# Sixteen ways to rework a minibinder against a DUF4189 protein

A tyrosine on one strand of this target sits where both contacting helices of a 66-residue minibinder can reach it. The target is a DUF4189 domain-containing protein from an Alphaproteobacteria bacterium. All the structures and binding effects described here were computed, and none was measured.

Target sequence: MELTKGFSKTALASAALALGFGFGAVPAQARDVCGWYAIAFCSKGSGPAYDFADRGWGQVIKTNAYRGFQRGFFCVVSGPQSQASAKRDARLARQNGVSRSAYVKRACTDESNVGD

Starting binder: NIDYEEHFEIAEILSDLIGEIKTKEDLQKFRKHVKDEIKKMNRFAREDLEQFLDLAVEDREEELSK

Modelled complex:
């Protein structure tokens, strides 16, 4: 009935998906999938992102659909996954010369965007 | 304001500078200095650069250990 809420501990840990009535949640977004992403490259145009992804590392996402990313970009990423797994993918991209700038971040998206 | 194109340019520069650092002590001083500079940025730019910096520093610390 009531969900535990408002704890600074909960805010401190990470943004967990909390289903609750009266929280002011955005309608039609109750089925978010959250996880960590390794990010190797981002561009405003889709062409450079797809060209980058042809290297065989990661997949292209449109950031407008992912909460946690800057809107208006196409990024080449690997995820969603655990933080440790995302760090491994980012380190591999750095070590293999795919992207010295690869890093990780947590983001959430609709389950329909996470296909396989 | 920093967008993703600027973010990756900055990250390349930071990677080059980190590679020139020879001690863990200097690496941690560099990390602190960079964090002080990026805290002036908007929330997304700051969060993204901090995540990159932490990862790059961790990698460099391992290199300096062996």
């Amino acid at each position: 009935m009531e969900l535990t809420k408002g704890f600074s501990k909960t805010a401190l840990a990470s943004a967990a998906l909390a289903l609750g009535f009266g929280f002011g949640a955005v309608p039609a977004q109750a089925r978010d999938v959250c996880g960590w992403y390794a990010i190797a490259f981002c561009s405003k145009g889709s062409g450079p992102a797809y060209d980058f992804a042809d290297r065989g590392w990661g997949q292209v996402i449109k950031t407008n659909a992912y909460r946690g990313f800057q809107r208006g970009f196409f990024c080449v990423v690997s995820g969603p996954q655990s933080q440790a797994s995302a760090k491994r993918d980012a380190r591999l991209a750095r070590q293999n010369g795919v992207s010295r700038s690869a890093y990780v971040k947590r983001a959430c998206t609709d389950e329909s965007n996470v296909g396989d | 304001n920093i967008d993703y194109e600027e973010h990756f340019e900055i990250a390349e520069i930071l990677s080059d500078l980190i590679g020139e650092i020879k001690t863990k002590e200097d690496l941690q001083k560099f990390r602190k200095h960079v964090k002080d500079e990026i805290k002036k940025m908007n929330r997304f730019a700051r969060e993204d650069l901090e995540q990159f910096l932490d990862l790059a520093v961790e990698d460099r610390e391992e290199e300096l250990s062996k």

That tyrosine is the target's Y103. In the starting model, the binder's H7, F8, D48 and F52 surrounded it. Binder helix 1 also reached the target's C42, F73 and R100, while helix 3 faced a basic patch formed by the target's K87, R91 and R94.

Every mutation below is in the binder, and each design was compared with the parent sequence, meaning the best one up to that point.

## 1. F8H

Modeling placed F8H about level with the parent sequence in predicted binding. In helix 1, F8 had rested against the target's A40, F41, C42, S101 and Y103. The smaller, more polar histidine kept only S101, to which it hydrogen-bonded, while binder Q51 picked up target V104. These gains may have offset the lost packing. The mutation was not kept.

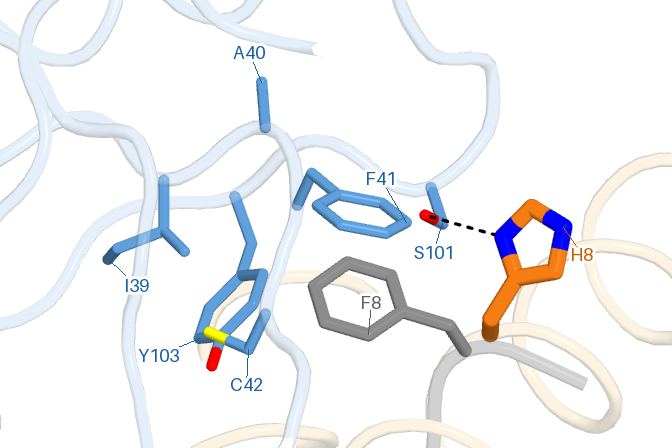
F8H near target A40, F41, C42, S101 and Y103, with the old side chain in gray, the new one in orange and target residues in blue. The close-ups each come from a single predicted structure, whose polar contacts are dashed; the text counts only contacts that most of the models share.

## 2. I13E + S15A + D16S + Q51I

The short version for I13E + S15A + D16S + Q51I: likely no change in binding. In helix 1, position 13 stayed out of the interface, and A15 settled against target R100, but S16 gave up the salt bridge to that arginine. In helix 3, I51 turned a glancing contact into packing with target Y103 and V104. Binder E58 lost its salt bridges as E62 gained one to target R91. The trades apparently canceled, and the parent sequence stayed.

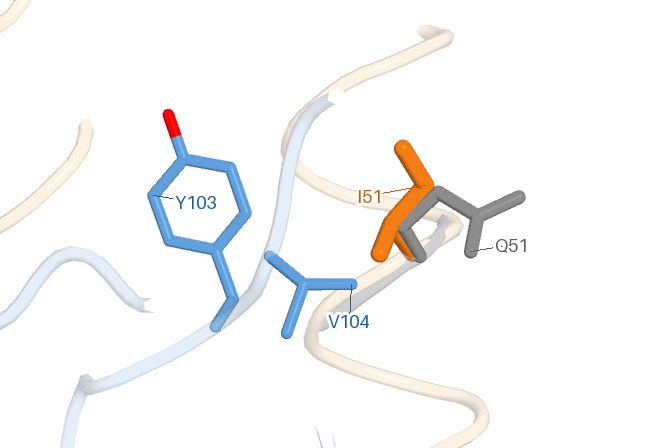
Q51I beside target Y103 and V104, with the old binder laid onto the new pose.

## 3. Y4W + E5K + E12A + F52Y

The binder was changed by Y4W + E5K + E12A + F52Y, and predicted binding suffered. Y4, early in helix 1, had touched target C42, Q70, F73 and C75 and hydrogen-bonded to the Q70 backbone. The bulkier tryptophan kept only C42 and F73. A12 could not form the glutamate's salt bridge to target R100 or its hydrogen bond to S101. K5 made no lasting contact, Y52 kept the old partners, and binder D3 lost its hold on target K44 and F73. With several plausible causes, no single mutation could be blamed, and all were dropped.

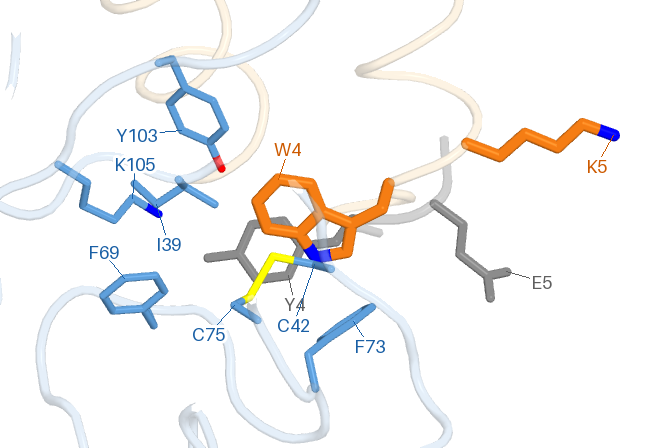
Y4W and E5K with target residues including C42, F73 and C75.

## 4. F8H + E12N + D48L + A56D

The affinity of F8H + E12N + D48L + A56D was estimated to be far below that of the parent sequence. No reliable complex emerged, so only the old contacts could be read. F8H had been tolerated alone, but here it came with the loss of acids that paired with target R100 (E12) and K105 (D48). Leucine also could not replace the hydrogen bond from D48 to target Y103, and A56D added a charge near target R94. The design was set aside.

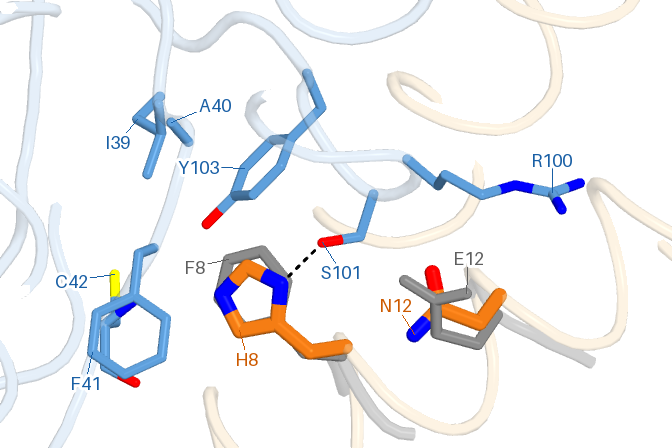
F8H and E12N with target residues including F41, C42, R100 and Y103.

## 5. A56Y

Modeling suggested that, upon A56Y, the binder gained affinity for the target. The alanine in helix 3 had only grazed target R94. Tyrosine reached R94, S101 and A102 and hydrogen-bonded to the backbone of R100 and A102. An aromatic ring can lie along an arginine while its hydroxyl finds exposed loop backbone, which probably outweighed the contacts lost from binder F8 and A11 to target S101, and from L55 to target R91. This became the parent sequence.

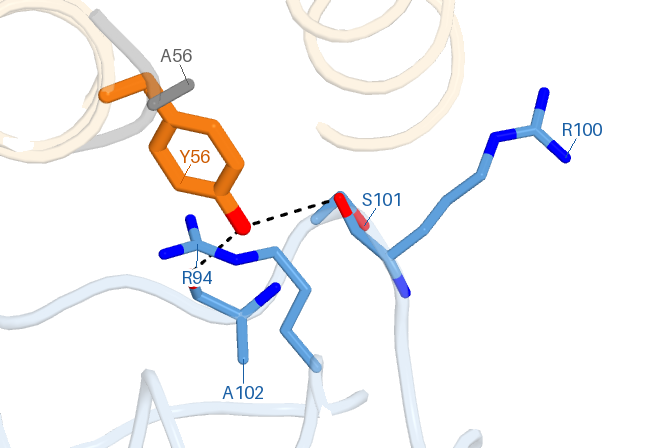
A56Y with target R94, R100, S101 and A102.

## 6. E5N + D16G + L55E + D59G

The predictions put E5N + D16G + L55E + D59G far below the parent sequence, with no dependable binding position. E5 had been peripheral, but D16 had paired with target R100, L55 had leaned on target K87, and D59 had formed salt bridges with target R91 and R94. Glycine cannot make those bridges and tends to loosen helices, though the individual costs could not be separated. Nothing was carried forward.

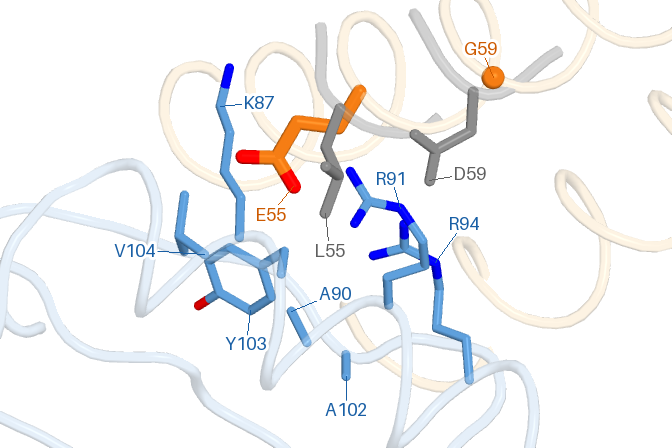
L55E and D59G with target residues including K87, R91 and R94.

## 7. Y4Q + A11S + E12Q + L55M

For Y4Q + A11S + E12Q + L55M, the verdict was likely no change in binding. Q4 kept much of the tyrosine's packing but lost target C75 and the hydrogen bonds to Q70 and K105. Q12 still touched target R100, without a salt bridge. In return, S11 hydrogen-bonded to target S101, and the flexible M55 extended from target K87 to A90 and R91. Gains and losses seemed to balance, so the parent sequence remained.

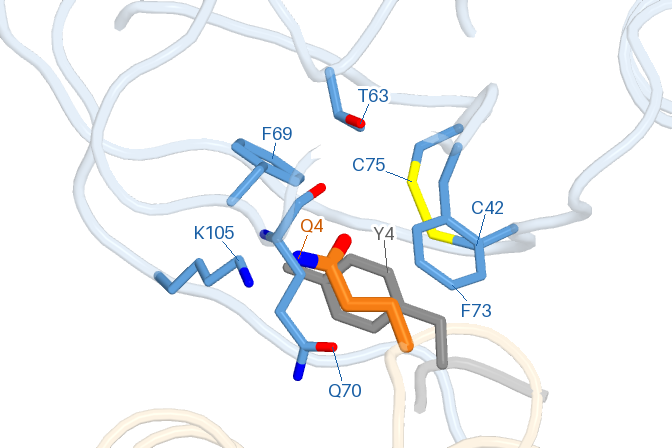
Y4Q with target residues including C42, F69, Q70, F73 and C75.

## 8. E5G

With E5G in the binder, the predicted result was weaker binding. E5 had only brushed target C42, S43, K44 and F73, but its neighbors suffered when it went. Binder I2 lost its backbone hydrogen bond to target Q70, and D3 lost target K44 and F73. Glycine may have loosened the start of helix 1 and the loop before it. The glutamate was retained.

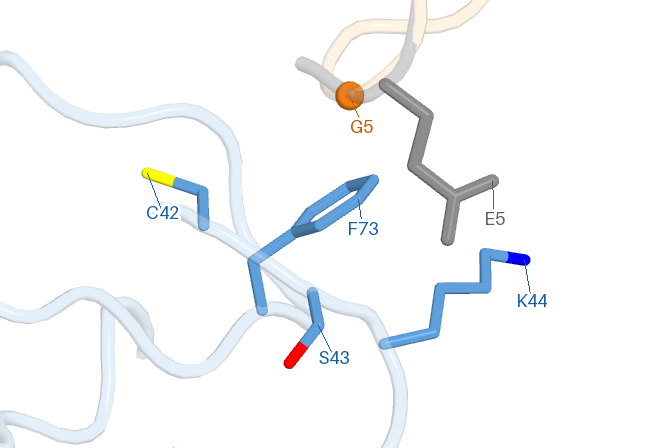
E5G with target C42, S43, K44 and F73.

## 9. E5D + D16V + L55K + E58D

The E5D + D16V + L55K + E58D variant was estimated to bind much more weakly than the parent sequence, and it could not be placed reliably on the target. D16V removed an acid paired with target R100. L55K put a positive charge beside target K87, and E58D shortened the side chain bridging to K87 and R91. E5D shortened a peripheral residue. A poorer match to the basic patch was one possible cause, and the design was discarded.

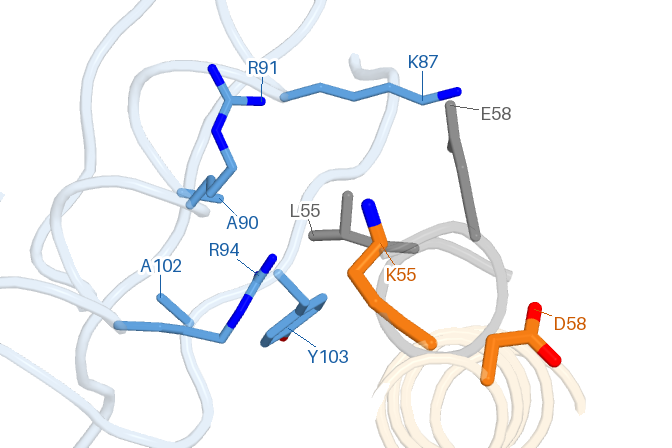
L55K and E58D with target residues including K87, R91 and R94.

## 10. H7I

According to the modeling, H7I raised the binder's affinity. The histidine in helix 1 had lain against target Y103, whereas isoleucine only skimmed Y103 and Q70. Next door, binder F8 gained target I39. These contacts did not clearly explain the improvement, although a nonpolar side chain may be easier to bury here. H7I joined A56Y in the parent sequence.

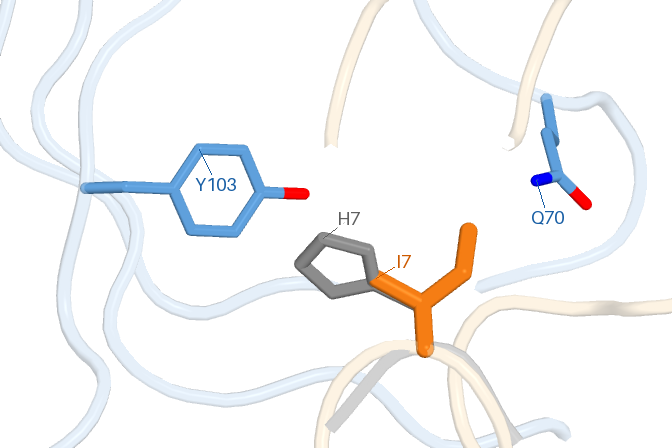
H7I with target Q70 and Y103.

## 11. E12Y

E12Y came out below the parent sequence in predicted binding. The glutamate in helix 1 had formed a salt bridge with target R100. Tyrosine still touched the arginine and hydrogen-bonded to it, but carried no charge. Losing the ion pair probably cost something, although design 7 had absorbed that loss alongside other changes. E12 stayed.

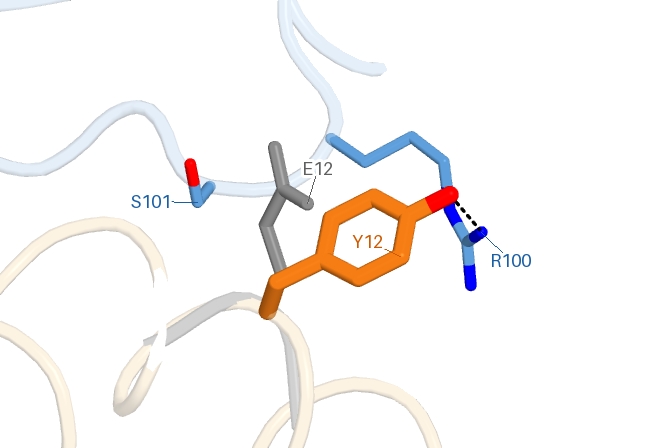
E12Y with target R100 and S101.

## 12. D3Q + Y4W + E12Q + D48L

In brief, D3Q + Y4W + E12Q + D48L likely meant much worse binding. The model found no trustworthy arrangement. The mutations removed acids paired with target K44 (D3), R100 (E12) and K105 (D48), and replaced the tyrosine hydrogen-bonded to target Q70 and K105. Y4W and D48L had each appeared in an earlier unfavorable design, but neither was tested alone. The parent sequence was unchanged.

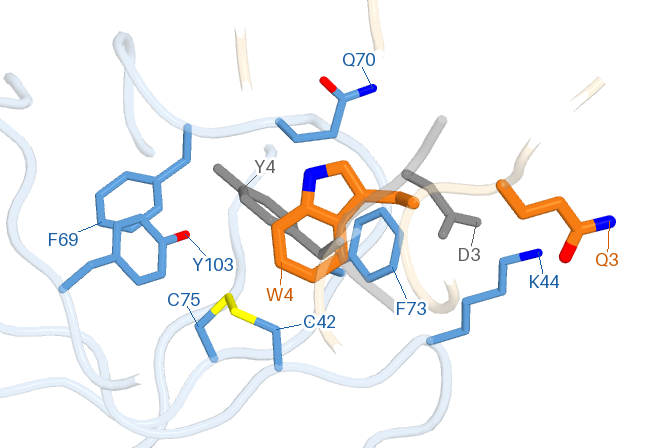
Y4W and D3Q with target residues including C42, K44, Q70 and F73.

## 13. E5V + F8L + E12I + L55R

The binder received E5V + F8L + E12I + L55R, and a severe loss of binding was predicted, with no credible complex to inspect. F8L removed the ring resting on target I39 through C42 and Y103, and E12I removed the charge facing target R100. L55R brought a positive charge toward target K87. Valine and isoleucine at positions 5 and 12 also suit a helix less well than glutamate. Any of these could have contributed, and none was kept.

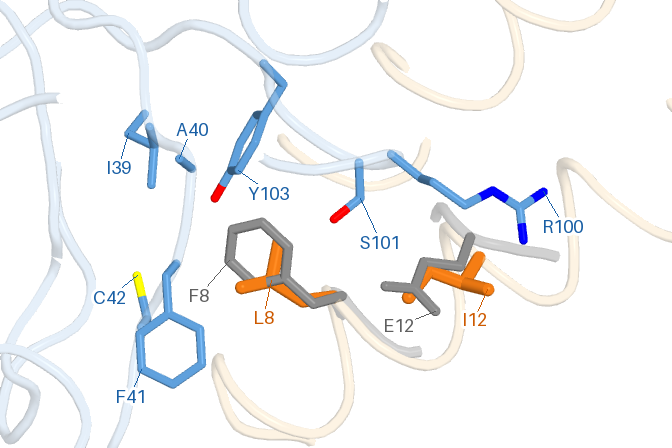
F8L and E12I with target residues including F41, C42, R100 and Y103.

## 14. D3G + S15A + D16G + F52V

The estimated affinity of D3G + S15A + D16G + F52V was higher than that of the parent sequence. The glycines gave up salt bridges to target K44 and R100, A15 lost a hydrogen bond to the R100 backbone, and V52 kept target Y103 but not S101. Binder Y4 and F8 also shed some contacts.

Meanwhile, binder I7 settled onto target Y103, A11 regained target S101, and Y56 hydrogen-bonded to the S101 backbone. Smaller side chains may have let the helices seat differently, but no single mutation could take the credit. All four entered the parent sequence.

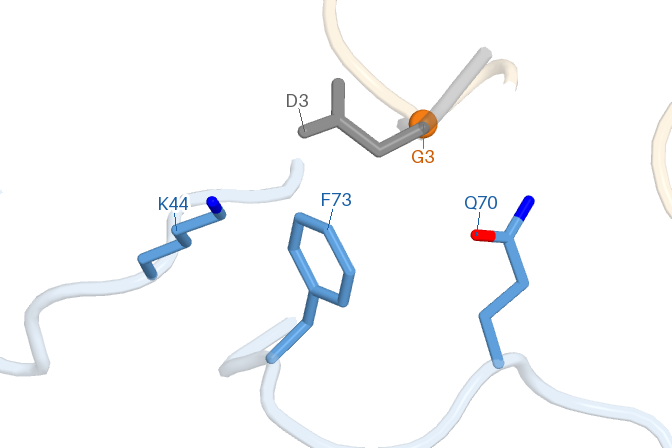
D3G with target K44, Q70 and F73.

## 15. F8Y

Modeling indicated that, with F8Y, the binder lost much of its affinity. The tyrosine hydrogen-bonded to the backbone of target C42 and kept F41 and S101, but lost A40 and Y103. Since the smaller histidine had been tolerated in an earlier background, the trouble was probably room for the added hydroxyl more than polarity itself. F8 was retained.

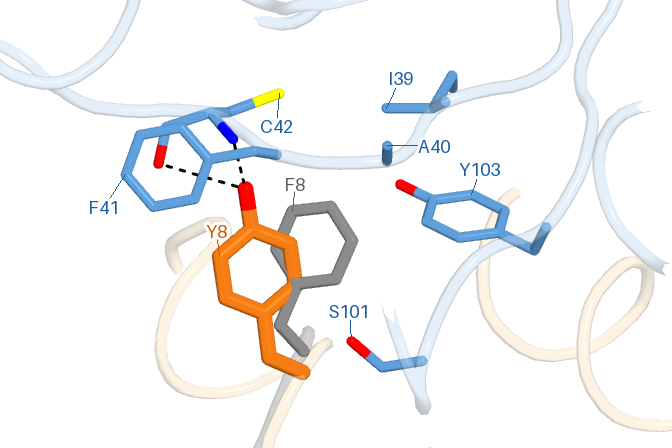
F8Y with target residues including A40, F41, C42 and Y103.

## 16. I2T

The calculations placed I2T roughly level with the parent sequence. In the binder's opening loop, I2 had hydrogen-bonded to target Q70 through its backbone, while threonine made only a faint contact. That bond apparently mattered little, and the mutation was not adopted.

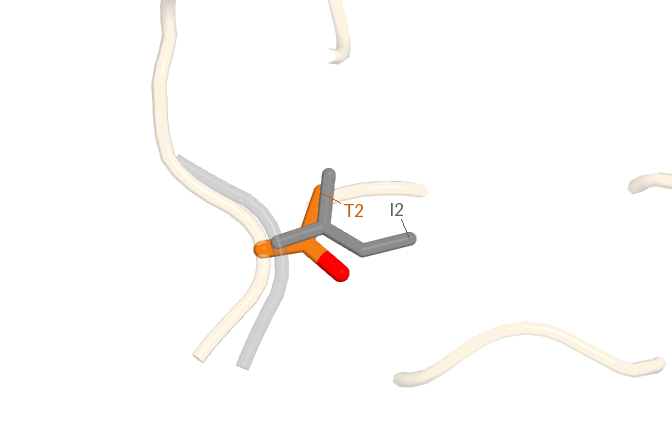
Close-up of I2T, with no target residue near enough to be drawn.

## What this target wants

The best design was number 14, which carried D3G + H7I + S15A + D16G + F52V + A56Y. It had a confidently modeled interface and was predicted to bind far better than the starting binder.

Final binder: NIGYEEIFEIAEILAGLIGEIKTKEDLQKFRKHVKDEIKKMNRFAREDLEQVLDLYVEDREEELSK

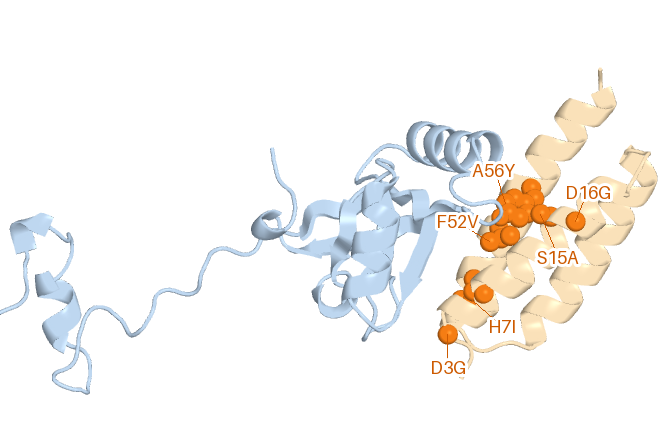
The final complex, with the target in pale blue, the binder in pale orange and side chains that differ from the start as orange spheres.

The predictions favor a mostly nonpolar center around target Y103, supplied by binder I7, F8 and V52, with D48 bonding to both Y103 and K105. On one side, binder Y4 covers target C42, Q70, F73 and C75, though glutamine was tolerated there in combination. On the other, a tyrosine at binder position 56 spans target R94 and the backbone of the S101–A102 loop. Only A56Y and H7I improved predicted binding as single mutations.

Against the target's basic K87, R91 and R94, the favored arrangement is a nonpolar residue at binder position 55 with acids at 58 and 59. Not every salt bridge is needed, since those from binder D3 and D16 disappeared in the best design.

The predictions argue against tyrosine at binder positions 8 and 12 and glycine at 5. Tryptophan at 4, leucine at 48 and charged residues at 55 also call for caution, although they appeared only in combinations.